# Mutating a nanobody against ribosomal protein eL27

The target is large ribosomal subunit protein eL27.

Target sequence: MGKFMKPGKVVLVLAGRYSGRKAVIVKNIDDGTSDRPYSHALVAGIDRYPRKVTAAMGKKKIAKRSKIKSFVKVYNYNHLMPTRYSVDIPLDKTVVNKDVFRDPALKRKARREAKVKFEERYKTGKNKWFFQKLRF

Starting nanobody, numbered sequentially along the chain: EVQLVESGGGLVQAGGSLRLFCAASGFTFKDAIDAWLRQAPGKRREWVALIDDDGDKYYAKSVKDRFTISRDNAKNTVSLQMNSLKPEDTAIYFCAKLYFHDGYLTLSWGQGTQVTVSS

Here is the predicted structure of the unmutated complex.
């Protein structure tokens, strides 16, 4: 499990509000903690995916369609399906960490950090598959 | 397009065994990840066993040493041997396949097979 659930690993959410969304492992906790005595992970993921853009579109339309809505959440490993794929999106771990869930303002800052970094990566054209909805 | 059909479910007494089968039809995907998921009444869906594209096997803690996942690429099947069954294993079991198709990460699963473990 530790080999499979490492920071940067892309996972699929299987349960809850964000079921079907892709996320990246920010911090894996293989042995659990006192308050969560099971393997769990902090993830940052995409709630609302960006829309397709073309070179023919104007700057205003491209900017509107490139917006991403992100989330941060802690999941039991059993509710995350690991993939073989990783992304190297640099999230600031002093902002995105487990302590943010104690304070709504910190949680909003963590979501914004993920949003900003995901949008920056999307605009480079790298990791396009990560920014596309999961197909069923 | 991959279609998955599960079979082998049924009613079994606690301590008993069952073997589930998953038949895949359509494209064969070399680099797919195969998994068994389950969903008990009133509970969230969870994975229980997984084979990755390198053939490494992973199990949820609750089923480790009791369940064994196997893959037969020649028959395009995946199976789950379930031993020492407990009432807590009662659930609908789904096989799932995760693969790239047309540049999209694609997840397919079947309709599921019911496993009921009586005390």

All structures and binding effects here come from computation, not measurement.

## CDR3 and CDR2 at the target's C-terminal tail and Arg84

Carrying L107W, the binder is predicted to be far weaker than the starting design. Leu107, in CDR3, lies against the target's Met81 and Leu134, and its backbone hydrogen-bonds to that of target Arg135. With tryptophan there, no reliable binding pose emerges. The double ring may be too large to fit without disturbing the backbone pairing.

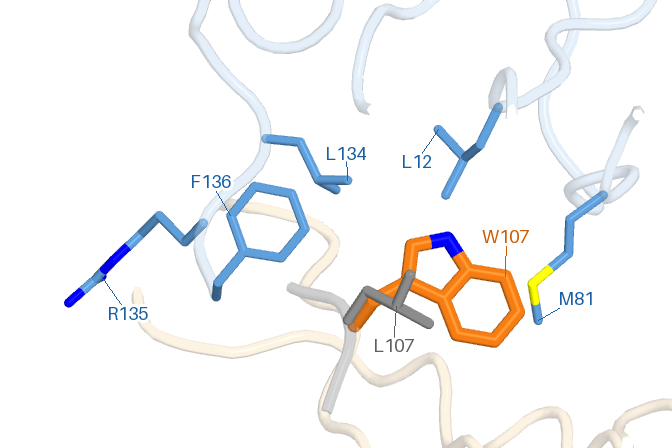
L107W laid onto the earlier design's pose, with the old side chain gray, the new one orange, and target residues including Met81, Leu134 and Arg135 blue. Throughout, dashed lines are the polar contacts of just the one model drawn; a bond that most other predictions lack is treated as absent in the text.

There is reason to expect that D53E makes binding stronger. Asp53, in CDR2, rests against the target's Arg84 and forms a salt bridge with it, and Glu53 does the same. The contacts alone do not explain the gain, though an extra methylene may let the charges meet with less strain. This variant becomes the best design so far.

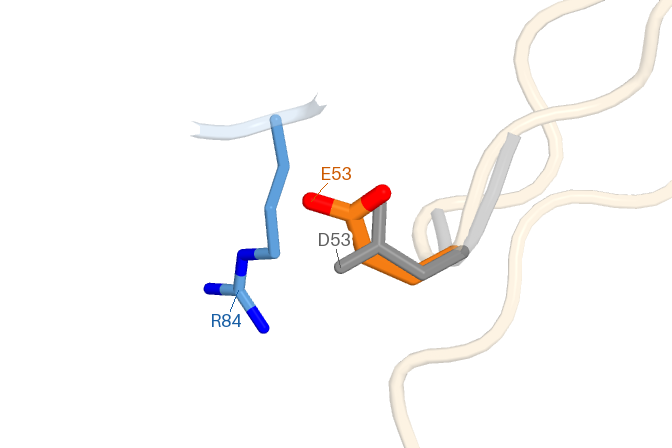
D53E beside the target's Arg84.

With T106M added, the binder is predicted to rank far below the best design so far. Thr106, in CDR3, leans on the target's Arg135, while the methionine variant cannot be placed with confidence. Threonine's beta branch favors an extended backbone, so it may help its two neighbors pair with the target's tail.

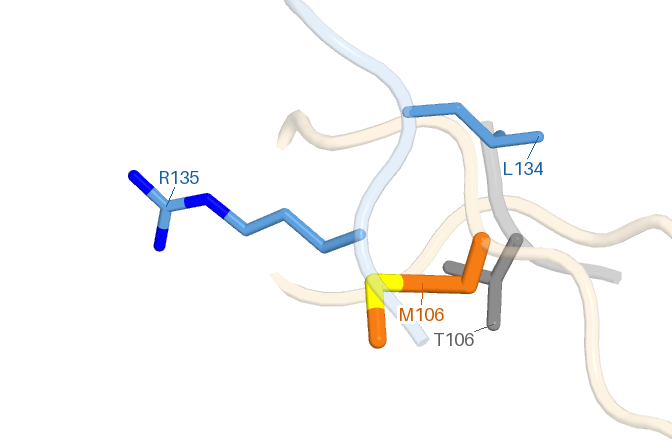
T106M with the target's Leu134 and Arg135.

The modelled interaction of the Y104R variant loses a great deal of strength against the best design so far. Tyr104, in CDR3, contacts the target's Gln132 and Arg135, and the mutation leaves no dependable complex. A plausible cause is that it trades an aromatic ring for a positive charge beside an already basic stretch of the target.

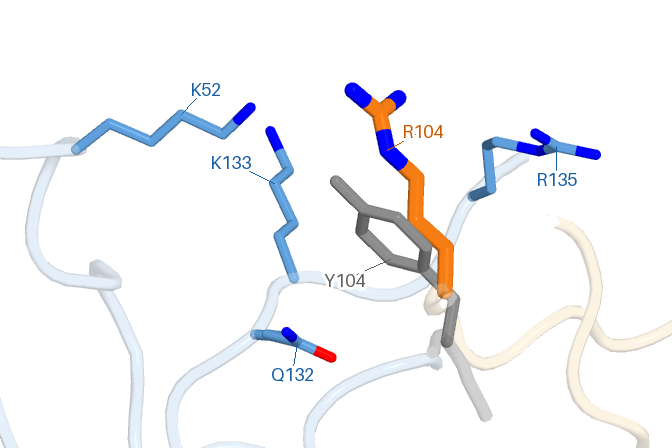
Y104R with the target's Lys52, Gln132, Lys133 and Arg135.

L105I leaves the binder's predicted hold much looser than that of the best design so far. Leu105, in CDR3, touches the target's Leu134 and makes a backbone hydrogen bond to target Arg135. The variant has no well-defined pose. Isoleucine is as large as leucine and similarly hydrophobic, so the likely problem is shape, with the branch moved next to the backbone.

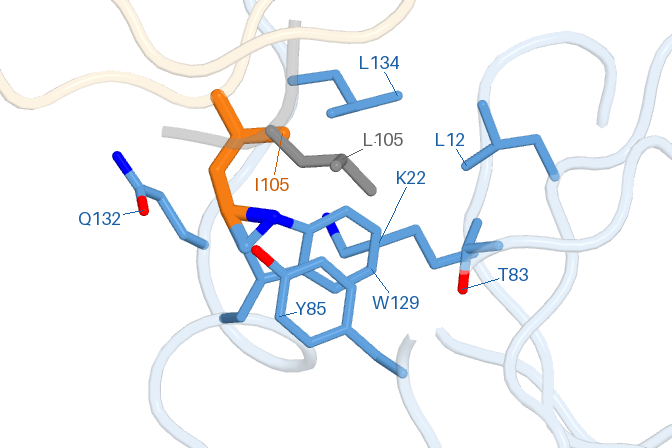
L105I among target residues including Tyr85, Trp129 and Leu134.

Carrying E53Q, the nanobody is expected to bind far more weakly than the best design so far. Glutamine is about the size of the binder's Glu53 but cannot make its salt bridge to target Arg84, and the variant's placement becomes uncertain. This suggests that the charge matters in the design as it stands, which still carries only D53E.

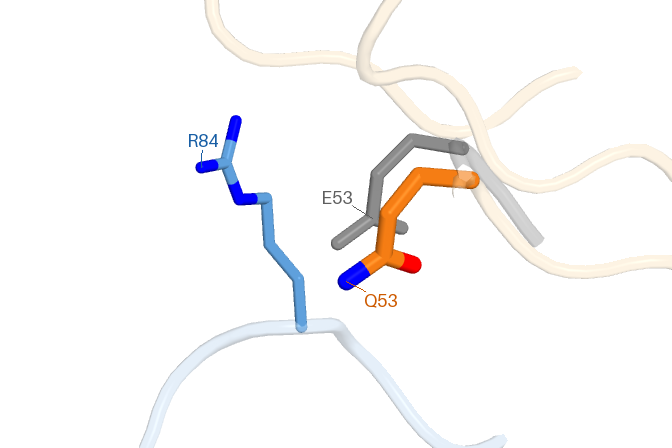
E53Q next to the target's Arg84.

## The surface around target Met81, Tyr85 and Trp129

There is reason to expect that L50F makes binding much weaker than in the best design so far. Leu50, in CDR2, sits on the target's Pro82. Phenylalanine keeps that contact and reaches target Phe4, while the binder's Leu37 picks up target Leu14. However, binder residues Glu46, Tyr58 and Thr106 lose touch with the target's Asn78, Met1 and Arg135, respectively. The larger ring seems to gain its local contact by shifting the rest of the interface.

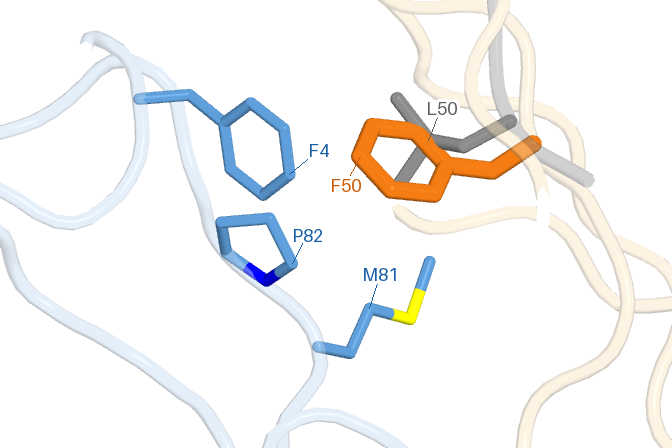
L50F with the target's Phe4, Met81 and Pro82.

With F100M, the binder ranks far above the best design so far in predicted binding. Phe100, in CDR3, lies against the target's Tyr85 and Trp129. Methionine keeps both partners, and the binder's Leu105 now reaches Tyr85 too. A slim, flexible side chain may fit these aromatic residues better than a rigid ring, letting the loop settle. F100M is carried forward with D53E.

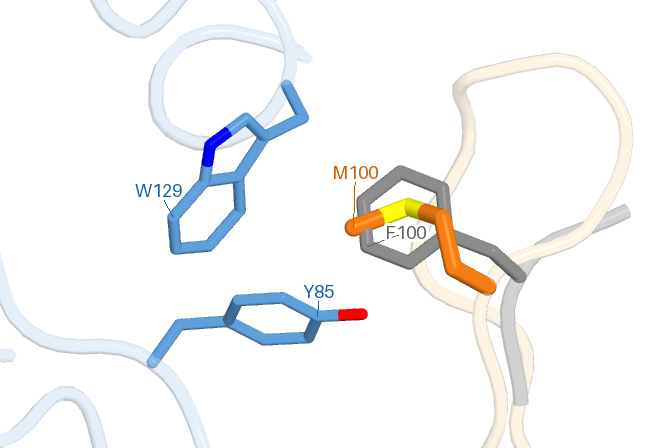
F100M beside the target's Tyr85 and Trp129.

The interaction made by the E53V+L107Y variant is computed to be far weaker than that of the new best design. Valine removes the CDR2 charge that pairs with target Arg84. Tyrosine puts a large ring where the binder's Leu107 nestles against the target's Met81, Leu134 and Phe136. No trustworthy pose results, and either mutation could be responsible, although L107W also argues against bulk at 107.

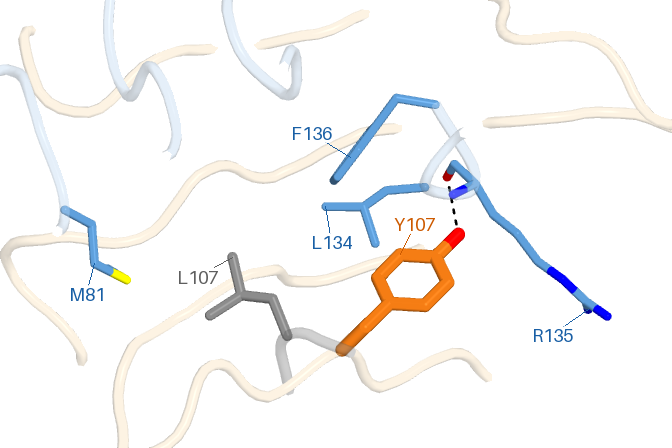
L107Y with the target's Met81, Leu134, Arg135 and Phe136.

A35G leaves the modelled hold on the target looser than in the best design so far. Ala35, in CDR1, only grazes the target's Met81, and glycine makes no lasting contact. The binder's Asp31 also slips off target Arg84, and its Leu107 off target Phe136. The effect may be indirect, since losing the methyl group can loosen the nanobody's own packing and backbone.

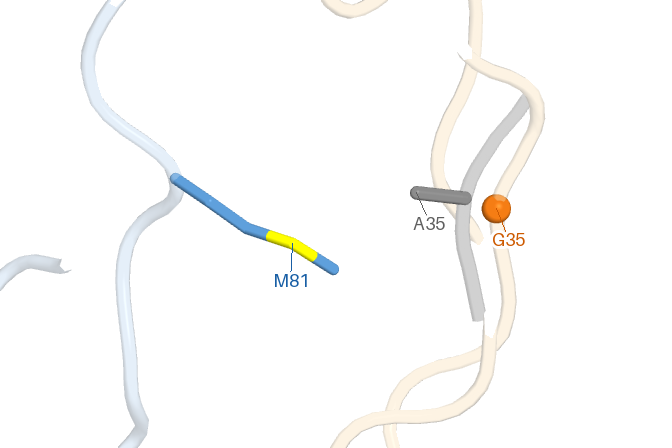
A35G near the target's Met81.

Carrying L105I+L107G, the binder is predicted to be much weaker than the best design so far. Between them, these CDR3 leucines cover the target's Met81, Tyr85, Leu134 and Phe136, and both bond to the backbone of target Arg135. The variant finds no convincing pose. L105I is already damaging alone, so the cost of removing the side chain at 107 cannot be separated out.

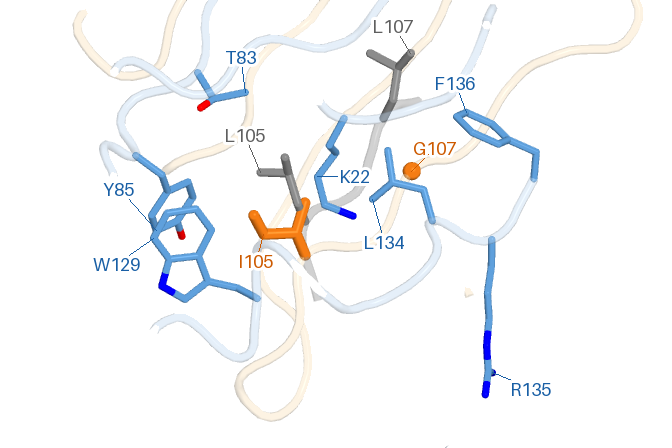
L105I+L107G with target residues including Tyr85, Leu134, Arg135 and Phe136.

There is reason to expect that G103N+L105E weakens binding greatly relative to the best design so far. In CDR3, Gly103 brushes the target's Trp129 and Gln132, whereas asparagine brushes only Gln132. Glu105 keeps the leucine's contacts with target Tyr85 and Leu134 and its backbone bond. Elsewhere, the binder's Asp31, Leu98 and Met100 lose the target's Arg84, Met81 and Tyr85, respectively. Placing a carboxylate in a largely hydrophobic site is probably costly, but losing glycine's flexibility could also contribute.

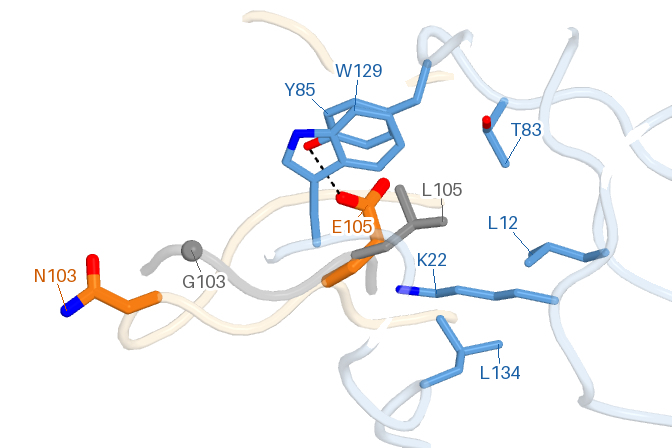
G103N+L105E with target residues including Lys22, Tyr85, Trp129 and Leu134.

With M100Y, the binder is expected to rank far below the best design so far. Its Met100 fits against the target's Tyr85 and Trp129, whereas the tyrosine variant cannot be positioned reliably. Methionine now outperforms both rings tried here, which supports the idea that this site prefers a slender, adaptable side chain. The best design so far remains D53E+F100M.

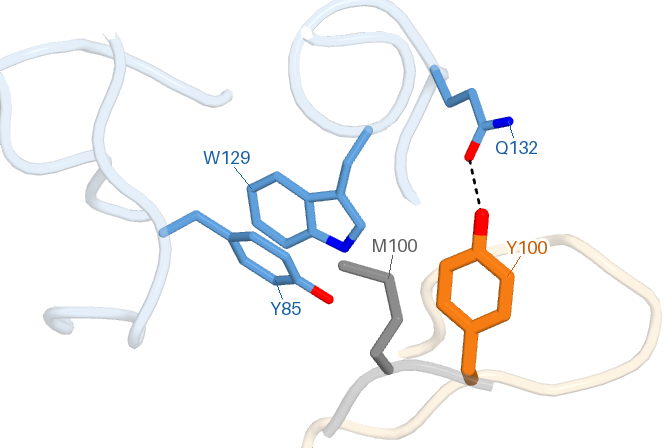
M100Y with the target's Tyr85, Trp129 and Gln132.

## The CDRs around target Pro82 to Tyr85

The predicted interaction of the E53P+L98N variant gains strength over the best design so far. Pro53, in CDR2, still rests on the target's Arg84 but gives up the salt bridge. Asn98, in CDR3, keeps the leucine's contacts with target Leu12, Met81 and Thr83 and adds a hydrogen bond to the backbone of target Pro82. The binder's Asp31 now touches and hydrogen-bonds to target Tyr85, and its Leu37 meets target Leu14.

The new hydrogen bonds, or a loop stiffened by proline, may more than repay the lost charge, so an acid at 53 is not needed in every setting. Neither mutation can be credited alone, and both are carried forward with F100M.

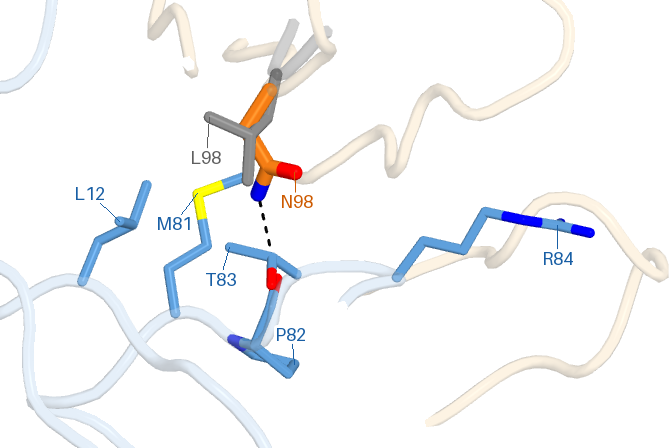
L98N with target residues including Leu12, Met81, Pro82 and Thr83.

K30W leaves the binder's computed hold about where it is in the best design so far. Neither lysine nor tryptophan at this CDR1 position makes a persistent contact with the target, which probably explains why so large a chemical change matters so little. The mutation is not kept.

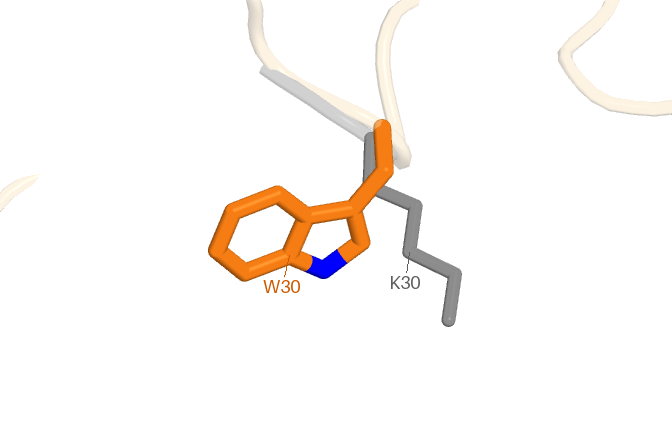
K30W, with no target residue close enough to be drawn.

Carrying N98L+G103V, the binder is predicted to be far weaker than the best design so far. In CDR3, the restored Leu98 still touches the target's Leu12, Met81 and Thr83 but cannot hydrogen-bond to target Pro82. The binder's Asp31 also loses target Tyr85, and its Leu37 loses target Leu14. Val103, like the glycine, only skims the target's Trp129 and Gln132. The contacts point to the loss of Asn98, but valine could also strain the loop, so the cause is not isolated.

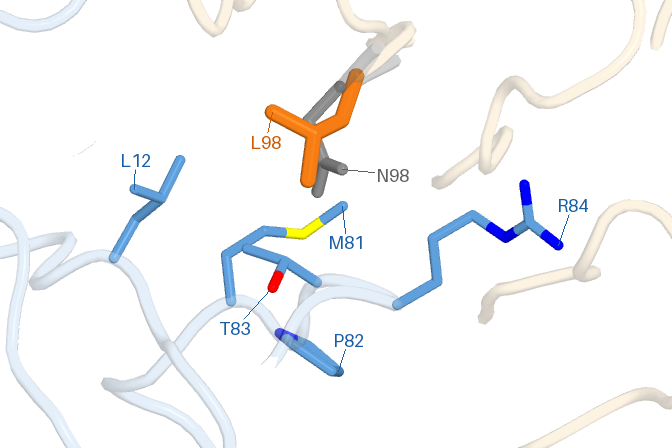
N98L with target residues including Leu12, Met81, Pro82 and Thr83.

There is reason to expect that D31N+P53E makes binding neither stronger nor weaker than in the best design so far. In CDR1, Asn31 moves the aspartate's packing and hydrogen bond from target Tyr85 to target Arg84. In CDR2, Glu53 touches Arg84 as proline does, without recovering the earlier salt bridge. The binder's Ala96 gains target Met81, while its Leu50 loses target Phe4. These exchanges appear to balance, and neither mutation is kept.

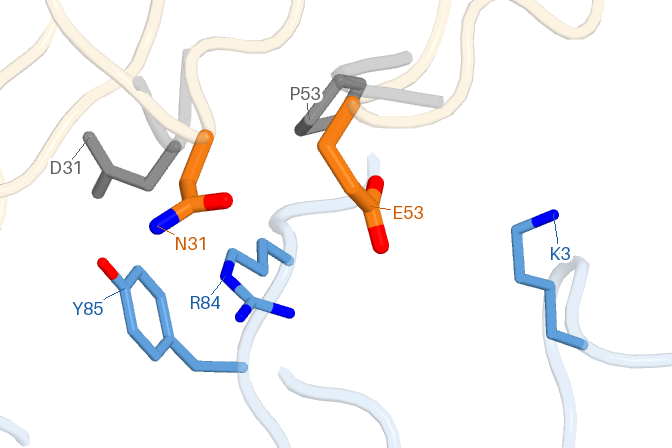
D31N+P53E with the target's Lys3, Arg84 and Tyr85.

## The whole interface

The best design overall carries D53P+L98N+F100M. It is predicted to bind far better than the starting nanobody, and its interface is modelled with confidence.

Final sequence: EVQLVESGGGLVQAGGSLRLFCAASGFTFKDAIDAWLRQAPGKRREWVALIDPDGDKYYAKSVKDRFTISRDNAKNTVSLQMNSLKPEDTAIYFCAKNYMHDGYLTLSWGQGTQVTVSS

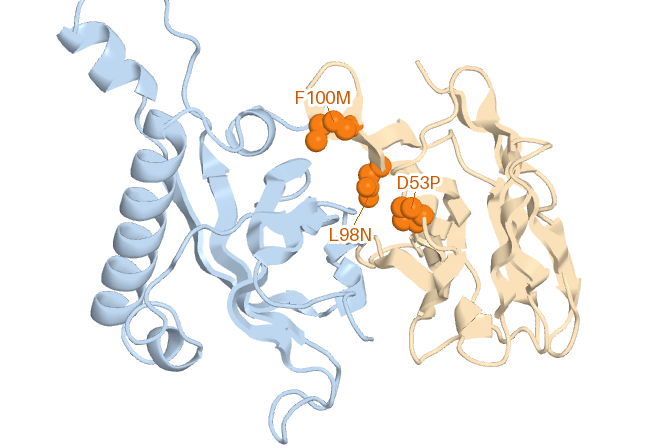
The final complex, with the target pale blue, the binder pale orange and the side chains of D53P+L98N+F100M as orange spheres.

The predictions favor a CDR3 that pairs its backbone with the target's Arg135 while closely fitting the hydrophobic surface nearby. That means keeping the binder's Tyr104, Leu105, Thr106 and Leu107, and using a flexible methionine at 100 against target Tyr85 and Trp129. They also favor Asn98, whose amide reaches the backbone of target Pro82, although it is only ever tested along with another mutation.

Facing target Arg84, glutamate at 53 does better than aspartate or glutamine, and proline works in combination with Asn98. Leucine is preferred over phenylalanine at 50, and alanine over glycine at 35. In the final model, the binder's Trp47 also hydrogen-bonds to the target's backbone around Tyr77 to Leu80, and the binder's Asp52 and Asp54 form salt bridges with target Lys3, but no variant tests these positions.

What the predictions advise against is aromatic bulk at binder positions 50, 100 and 107, arginine at 104, methionine at 106, and isoleucine or, less certainly, a negative charge at 105.